Mutations at the interface between an antibody Fv and a DUF2750 domain-containing protein

The binder, an antibody Fv, covers a largely acidic surface on a DUF2750 domain-containing protein from Alteromonadaceae. Loops and strands rich in aspartate and glutamate border a hydrophobic patch, beside a helix that carries arginines. All structures and binding outcomes described here are computed predictions, not measurements.

Target sequence: MTNKNDVIAQSDPQSRYLFFMQSAVDHQEIWILNDSDGCVMFNTDDEDCVPVWPSQEHAQAWAVDEWQDCEAKSIELKVWLERWTRGLEGDELAVVVFPNIEQEGYVMDPEELDAALRKKMNKQQSR

Starting design: VH: EVQLQQSGPELVKPGASVKVSCKASGYDFDIGAMYWVKQNHGESLEWIAYIYRLLSRAFYNQKFQGKATVTLDKSSSTAFMHLNSLTSEDSAVYYCARRDRPEIFWGQGTLVTVSA VL: QAVVTQESALTTSPGETVTLTCRSSTGAVTEELKANWVQEKPDHLFSGLIGVTSYRFPGVPARFSGSLTGDKAVLTITGAQTEDEAIYFCALSHRHRSVFGGGTKLTVL

Computed backbone of the complex, before any changes:
């Protein structure tokens, strides 16, 4: 699933969340996985989630074994904020941020993630 | 106003395939998933598939795995359902329906007749 | 797999209150197992009535209401009218999974 030598990918959920937030704003993009049937989802007992990653490398590391046909895809941060937030809200889907090998990560409602990203962007652009 | 416009009736031979279209208008295409539903001769309804339009990801009722395939053309705001290897058991009215939480809007239905 | 059960037929008269029920074979209907009510009039004319168990769609007459009662979802028509003669389907949904009931044919005499 993930590179065993990748220190951040093996860190705790809070550290992965903070890394993701920084990377998404720095690079103005969010990474998902696609397979031949569209965007990869994680189904849990509580919620259906869309996993997101901070980089191509982190997302693509999942393309092994049963996931070998998956491909990392970038979504521009602007497109995420304009379309994905409300699309995911309308579909009652959550987001799992930078999941580990056990598919665990910080789970957020799309509006929570949207607000956090906008706040991070505003802090970086307070000139 | 939300409208779903389905393709017209189909008369097909056993073993053939059919493709039903469902064109959406009057709403924001970025939001909402779509259902596909079969209405059987006995008036019962069966869920076939559910497609998340943003994700292009479909989920199927196990009964229709391998029978139905749903796809999406976002540029034309049209969803499609392909039914393969048709038999008389597939003769039914097929509906698309769009969820715009908390509401559901239905297409007018597409009659598929598989003539033996 | 869950089976959704509805009365097969009910008869009422104009002005009467009629109650249609929707039950799941796997347990109680809850806020997590959302009920949707759909009306079918002649010639396959489908109209949504109630979503998320109790939300009445815009344009649906106030005589229609949805609720949870005990372990089942209920559609109540308070003061039935002749145009309410139709087939009423309940669908119980959890996330992307939906199961339809067999439908209740309501006759208004």

Binder residues carry the prefix H: (heavy chain) or L: (light chain), and target residues have no prefix. Numbering is sequential along each chain and follows no antibody scheme.

In the starting design, CDR-H2 lies over the hydrophobic patch, which includes Met41, Trp84, Leu88 and Leu93. Aspartates in CDR-H1 pair with Arg83 and Arg86 on the helix, arginines in CDR-H3 pair with Glu92, and CDR-L3 meets the stretch from Thr44 to Asp48. Each trial mutates the best design so far and is compared with it, and only improvements are carried forward.

Trial 1 changes L:Arg95 to Gly and L:His96 to Tyr. The arginine hydrogen-bonds to the backbone of Thr44, Asp45 and Asp46, rests against Asp46 and Glu47, and forms a salt bridge with Asp48. The histidine hydrogen-bonds to Asp48. Predicted binding rises, and both mutations are kept. L:Gly95 has no stable contact and L:Tyr96 only grazes Asp48, while H:Arg57 loses its contact with Met41. These losses do not explain the gain.

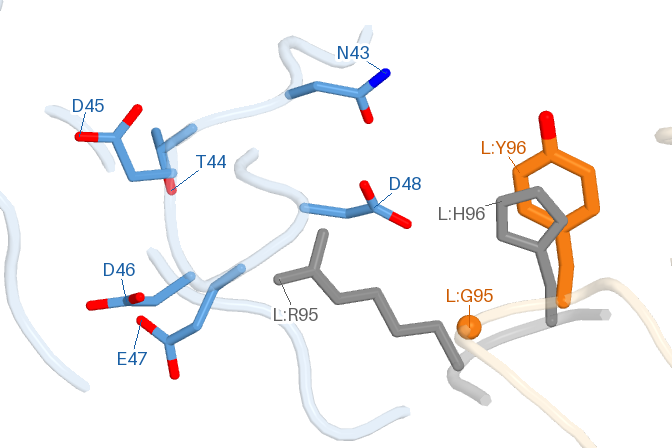
L:Arg95 to Gly and L:His96 to Tyr beside target residues Asn43 through Asp48, with old side chains gray, new ones orange and the target's residues blue. Throughout, dashed lines are the polar contacts of just the one model drawn; the description keeps to bonds found in a majority of the models.

Trial 2 changes H:Ser56 to Thr and H:Arg57 to Lys in CDR-H2. The serine brushes Asp37 and Gly38. The arginine pairs with Asp35, lies against Asp37 and hydrogen-bonds to the backbone of Gly38 and Cys39. This variant is predicted to be a far weaker binder, and it cannot be placed reliably on the target. Lysine may not reproduce the arginine's hydrogen bonds, or the branched threonine may strain the loop.

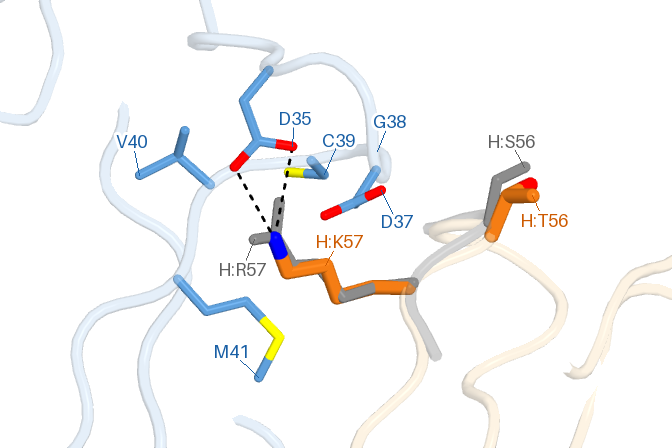
H:Ser56 to Thr and H:Arg57 to Lys, shown with Asp35, Asp37, Gly38 and Cys39.

Trial 3 changes H:Leu54 to Pro and H:Arg57 to Asn. The leucine sits against Trp84, Gly87 and Leu88 on the helix, and the arginine holds the Asp35 loop. The computed effect on binding is strongly unfavorable, and no dependable complex emerges. Proline could distort CDR-H2, and the short, neutral asparagine cannot replace a salt bridge.

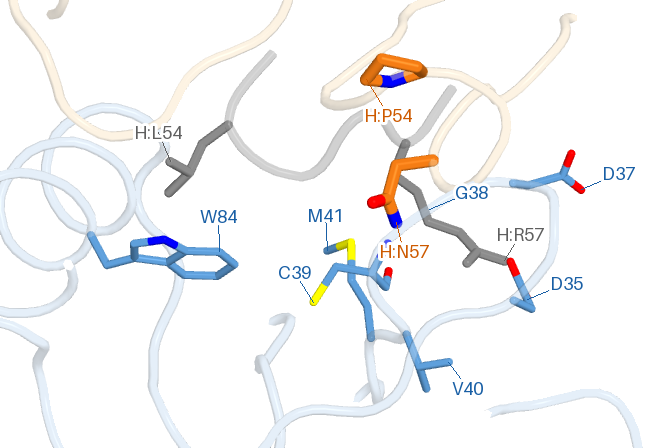
H:Leu54 to Pro and H:Arg57 to Asn, overlaid on the earlier design's pose near Asp35, Asp37, Cys39 and Trp84.

Trial 4 changes H:Ala33 to Val and H:Leu55 to Arg. The alanine's backbone hydrogen-bonds to Asp91. The leucine nestles among Cys39, Met41, Val50 and Trp84 and shares a backbone hydrogen bond with Cys39. The mutations are expected to weaken binding greatly, and the bound arrangement is uncertain. A charge in the hydrophobic patch is a plausible cause, although valine could also crowd the approach to Asp91.

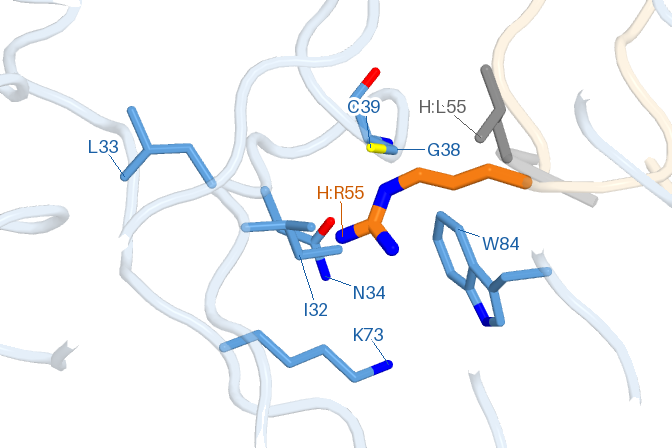
H:Leu55 to Arg, overlaid on the earlier design's pose near Ile32, Asn34, Cys39 and Trp84.

Trial 5 changes H:Asp30 to Asn and H:Arg101 to Gln. The original residues form salt bridges with Arg83 and Glu92, respectively. Relative to the best design so far, modelled affinity is sharply lowered. Each amide still touches the same partner, and H:Arg57 regains Met41, but the charge pairing is gone. Contact alone appears insufficient at one or both positions.

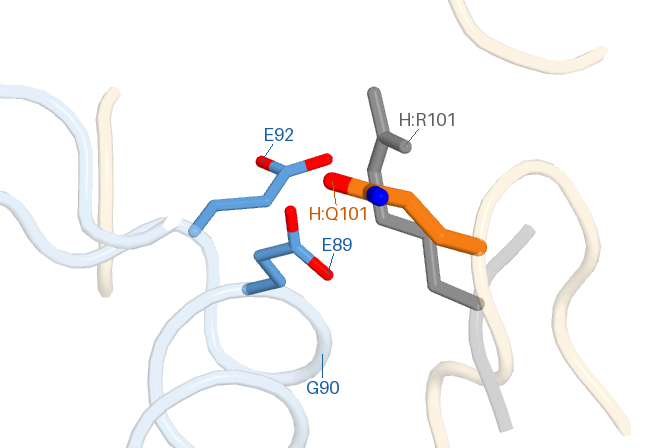
H:Arg101 to Gln, shown with Glu89, Gly90 and Glu92.

Trial 6 changes H:Arg57 to Lys and H:Phe59 to Leu. The arginine engages the Asp35 loop, and the phenylalanine rests on Met41. With these mutations introduced, the prediction is much looser binding. Lysine keeps the bridge to Asp35 and the hydrogen bond to Cys39 but loses the one to Gly38, and leucine still meets Met41. Elsewhere, H:Arg99 loses its bridge to Glu92, while new contacts form with Gly90, Glu92 and Met41. The lost polar bonds or the missing aromatic ring may outweigh these additions.

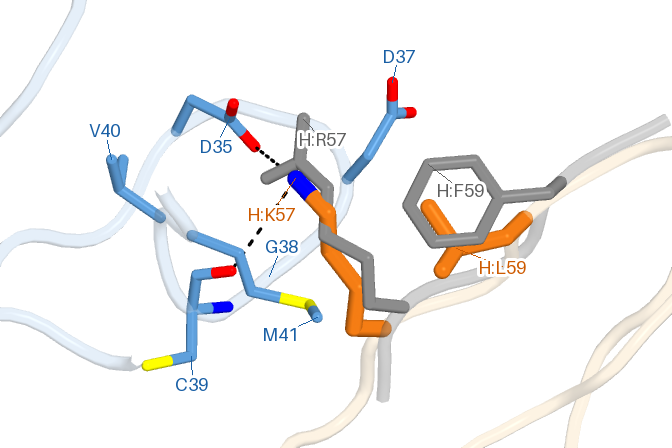
H:Arg57 to Lys and H:Phe59 to Leu, shown with Asp35, Gly38, Cys39 and Met41.

Trial 7 changes H:Ile31 to Met, H:Arg101 to Lys and L:Gly95 to Lys. The isoleucine touches Arg86 and Gly87, the arginine pairs with Glu92, and the glycine has no lasting contact. Predicted binding drops steeply. H:Met31 and H:Lys101 retain the earlier contacts, and L:Lys95 only skims Asp46, Glu47, Asp48 and Glu92. The contacts offer no clear reason for so large a loss.

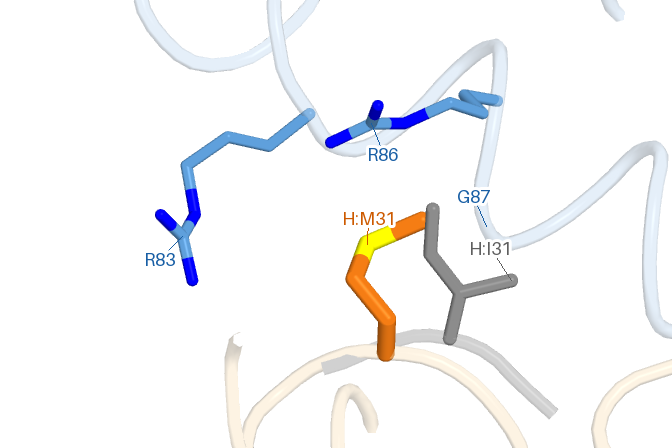
H:Ile31 to Met, shown with Arg83, Arg86 and Gly87.

Trial 8 changes H:Leu55 to Ile and H:Phe59 to Tyr. Both original residues touch Met41, the leucine from within the hydrophobic patch. The variant is modelled as a much weaker binder, with no trustworthy placement. Although both mutations are conservative, branching nearer the backbone may fit the patch poorly, or the added hydroxyl may be hard to accommodate.

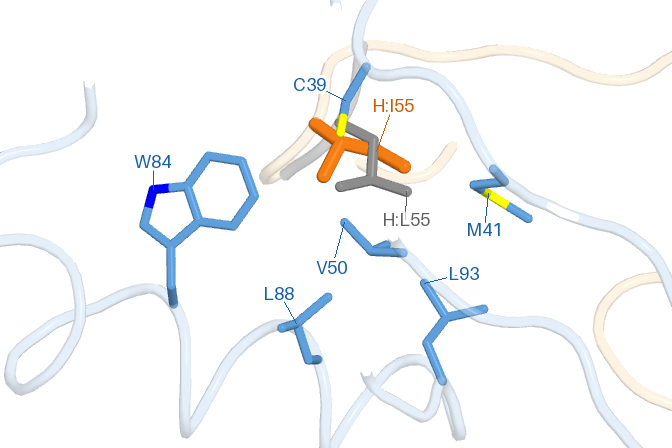
H:Leu55 to Ile, shown with Cys39, Met41, Val50 and Trp84.

Trial 9 changes H:Leu55 to Trp and H:Arg101 to Tyr. The leucine lies against Met41 and Trp84, and the arginine bridges to Glu92. The predicted effect on binding is highly unfavorable, and new contacts cannot be assigned. Tryptophan may be too bulky for the space, and tyrosine offers Glu92 no positive charge.

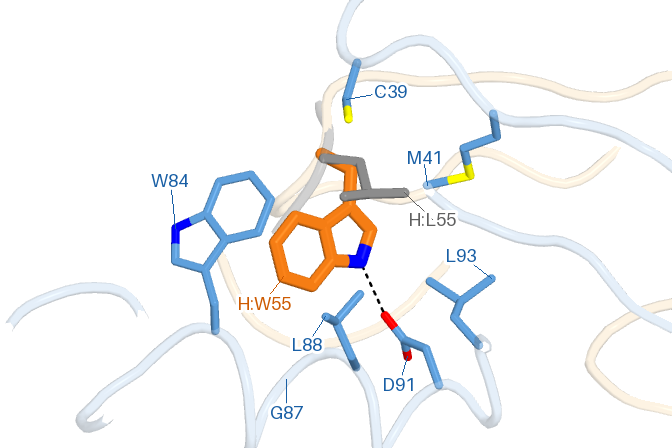
H:Leu55 to Trp, shown with Met41, Trp84, Leu88 and Leu93.

Trial 10 changes H:Arg99 to Lys, H:Arg101 to Asp and L:Tyr96 back to His. The arginines lean on and pair with Glu92, and the tyrosine lightly touches Asp48. Binding is expected to weaken greatly, and the modelled complex is unreliable. Repulsion between H:Asp101 and Glu92 is a likely contributor, though it is not tested alone.

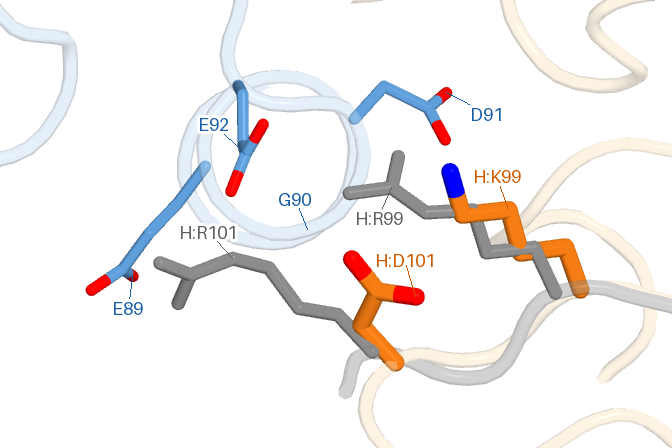
H:Arg99 to Lys and H:Arg101 to Asp, shown with Glu89, Gly90, Asp91 and Glu92.

Trial 11 changes H:Leu54 to Pro and H:Arg57 to Tyr. The leucine contacts the helix around Gly87, and the arginine binds Asp35 and the nearby backbone. Computed affinity falls far below that of the best design so far, and the binder's position is unresolved. Tyrosine supplies bulk without charge, and proline may again disturb the loop.

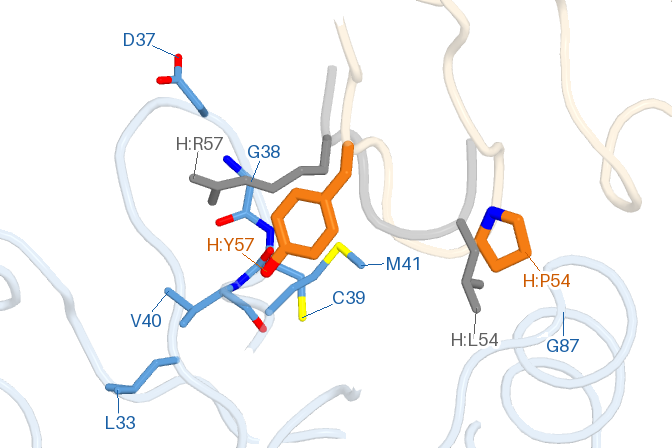
H:Leu54 to Pro and H:Arg57 to Tyr, overlaid on the earlier design's pose near Asp37, Cys39, Met41 and Gly87.

Trial 12 changes H:Tyr52 to Phe and H:Leu54 to Pro. The tyrosine touches Met41, Asp91 and Leu93, and the leucine touches Trp84, Gly87 and Leu88. Introducing the pair gives much looser predicted binding, without a credible bound structure. Every variant with H:Pro54 fares this way, which casts suspicion on the proline, although each carries another mutation.

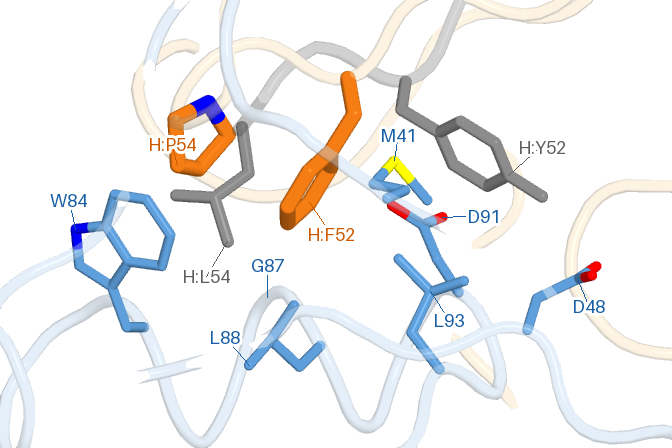
H:Tyr52 to Phe and H:Leu54 to Pro, shown with Met41, Trp84, Asp91 and Leu93.

Trial 13 changes H:Ser56 to Tyr and H:Phe59 to Val. The serine just reaches Asp37 and Gly38, and the phenylalanine lies on Met41. Modelled binding drops sharply. The new residues keep the same partners and H:Arg57 regains Met41, but H:Lys74 now sits near the similarly charged Arg83. That repulsion, or poorer coverage of Met41 by the small valine, may account for the loss.

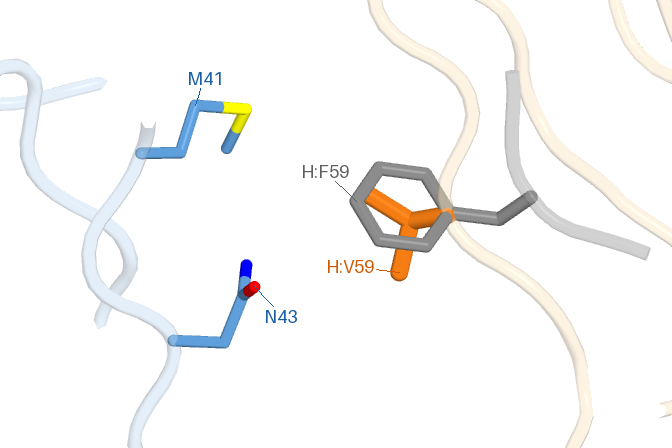
H:Phe59 to Val, shown with Met41 and Asn43.

Trial 14 changes H:Leu55 to Val and H:Arg101 to Leu, replacing residues that meet the hydrophobic patch and Glu92, respectively. The result is a far weaker predicted binder whose contacts are uncertain. Valine may be too short to fill the patch, and leucine cannot pair with a carboxylate.

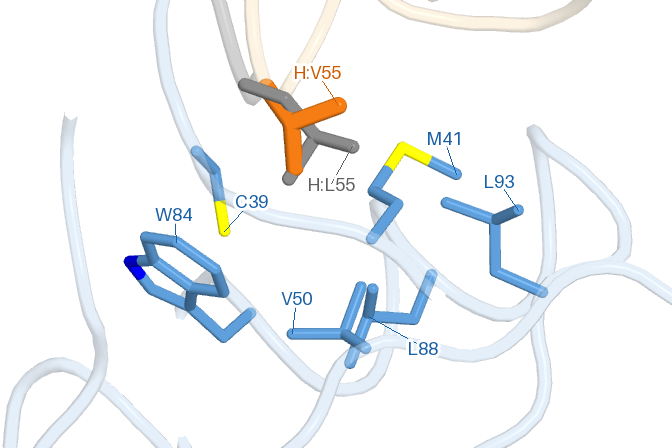
H:Leu55 to Val, shown with Cys39, Met41, Val50 and Trp84.

Trial 15 changes H:Ile31 to Met, H:Arg53 to Pro and L:Lys34 to Glu. The isoleucine rests on Arg86 and Gly87, while the others make no consistent contact. The computed effect on binding is favorable, and all three mutations are kept. H:Met31 extends its contacts to Arg83, H:Asp28 gains a salt bridge with Arg83, and the Leu88 contact passes from H:Leu54 to H:Leu55. H:Pro53 has no steady partner, and L:Glu34 lies near the like-charged Glu92. A closer fit along the helix may outweigh that repulsion, but no single mutation can be credited.

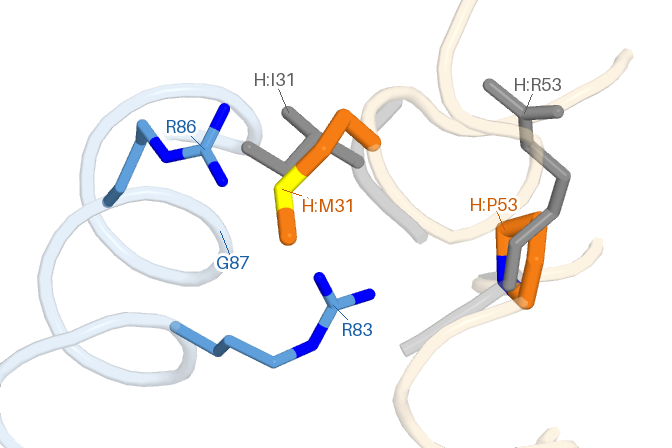
H:Ile31 to Met and H:Arg53 to Pro, shown with Arg83, Arg86 and Gly87.

Trial 16 changes H:Tyr52 to Gln and H:Leu55 to Lys. The tyrosine contacts Met41, Asp91 and Leu93 and now hydrogen-bonds to Asp48, and the leucine occupies the hydrophobic patch. The mutations are expected to weaken binding severely, and no well-defined complex results. Polar side chains probably suit this nonpolar surface poorly.

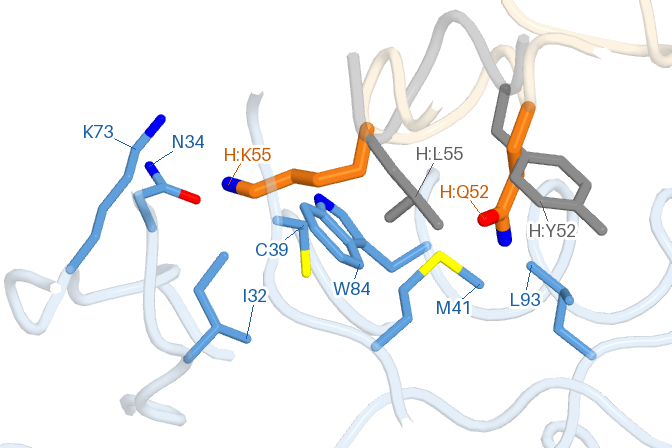
H:Tyr52 to Gln and H:Leu55 to Lys, overlaid on the earlier design's pose near Cys39, Met41, Trp84 and Leu93.

Trial 17 changes L:Gly95 to Lys and L:Tyr96 to Leu. The glycine has no stable contact, and the tyrosine now hydrogen-bonds to Asp91. Relative to the best design so far, predicted affinity is raised, and both mutations are kept. L:Lys95 lies against Glu47 and forms a salt bridge with it, which may more than offset the lack of steady contact by L:Leu96. Because H:Met31 and L:Lys95 both appear in improved designs, H:Arg101 to Lys is the likeliest cause of the loss in trial 7, although the backgrounds differ.

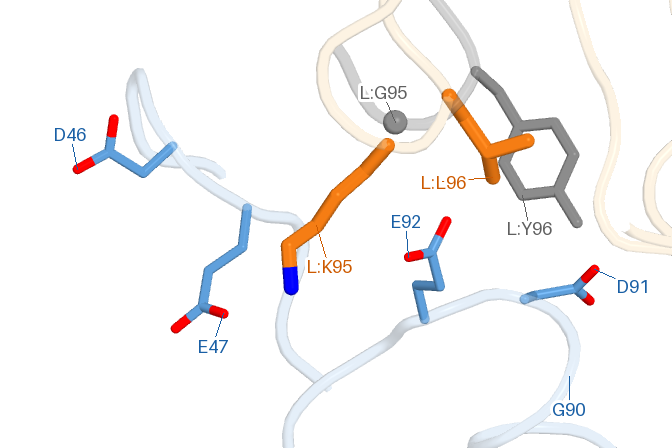
L:Gly95 to Lys and L:Tyr96 to Leu, shown with Asp46, Glu47, Asp91 and Glu92.

The design from trial 17 is the best overall and is predicted to bind far better than the start, with a confidently modelled interface. It carries H:Ile31 to Met, H:Arg53 to Pro, L:Lys34 to Glu, L:Arg95 to Lys and L:His96 to Leu.

Final design: VH: EVQLQQSGPELVKPGASVKVSCKASGYDFDMGAMYWVKQNHGESLEWIAYIYPLLSRAFYNQKFQGKATVTLDKSSSTAFMHLNSLTSEDSAVYYCARRDRPEIFWGQGTLVTVSA VL: QAVVTQESALTTSPGETVTLTCRSSTGAVTEELEANWVQEKPDHLFSGLIGVTSYRFPGVPARFSGSLTGDKAVLTITGAQTEDEAIYFCALSHKLRSVFGGGTKLTVL

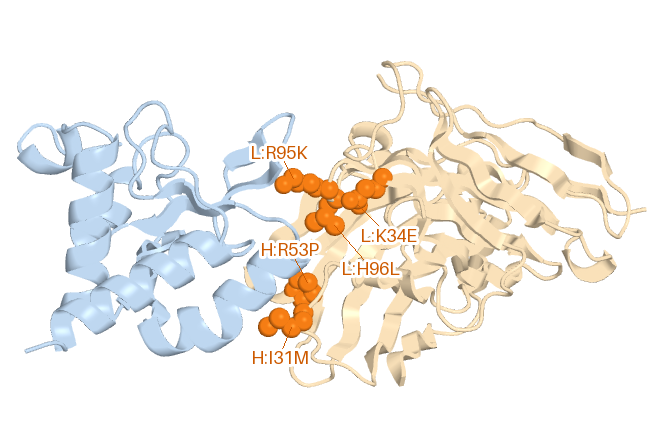
The whole final complex, with the target pale blue, the binder pale orange and side chains that differ from the start as orange spheres.

The predictions favor a hydrophobic center ringed by matched charges, though every trial combines mutations, so individual preferences are inferred. CDR-H2 carries the center, with H:Leu54 and H:Leu55 against Trp84 and the aromatic H:Tyr52 and H:Phe59 on Met41. Around it, arginine is favored at H:57 for Asp35 and the adjacent backbone, and at H:99 and H:101 for Glu92. The helix arginines are matched by acidic H:Asp28 and H:Asp30 and the flexible, nonpolar H:Met31. CDR-L3 tolerates more change, and its best version pairs L:Lys95 with Glu47 and L:Arg97 with Asp48.

The predictions disfavor designs that alter the size, branching or charge of H:Leu55, place proline at H:54, shrink H:Phe59 or neutralize the heavy chain's salt bridges. They also argue against treating lysine as a safe substitute for the heavy-chain arginines that contact the target.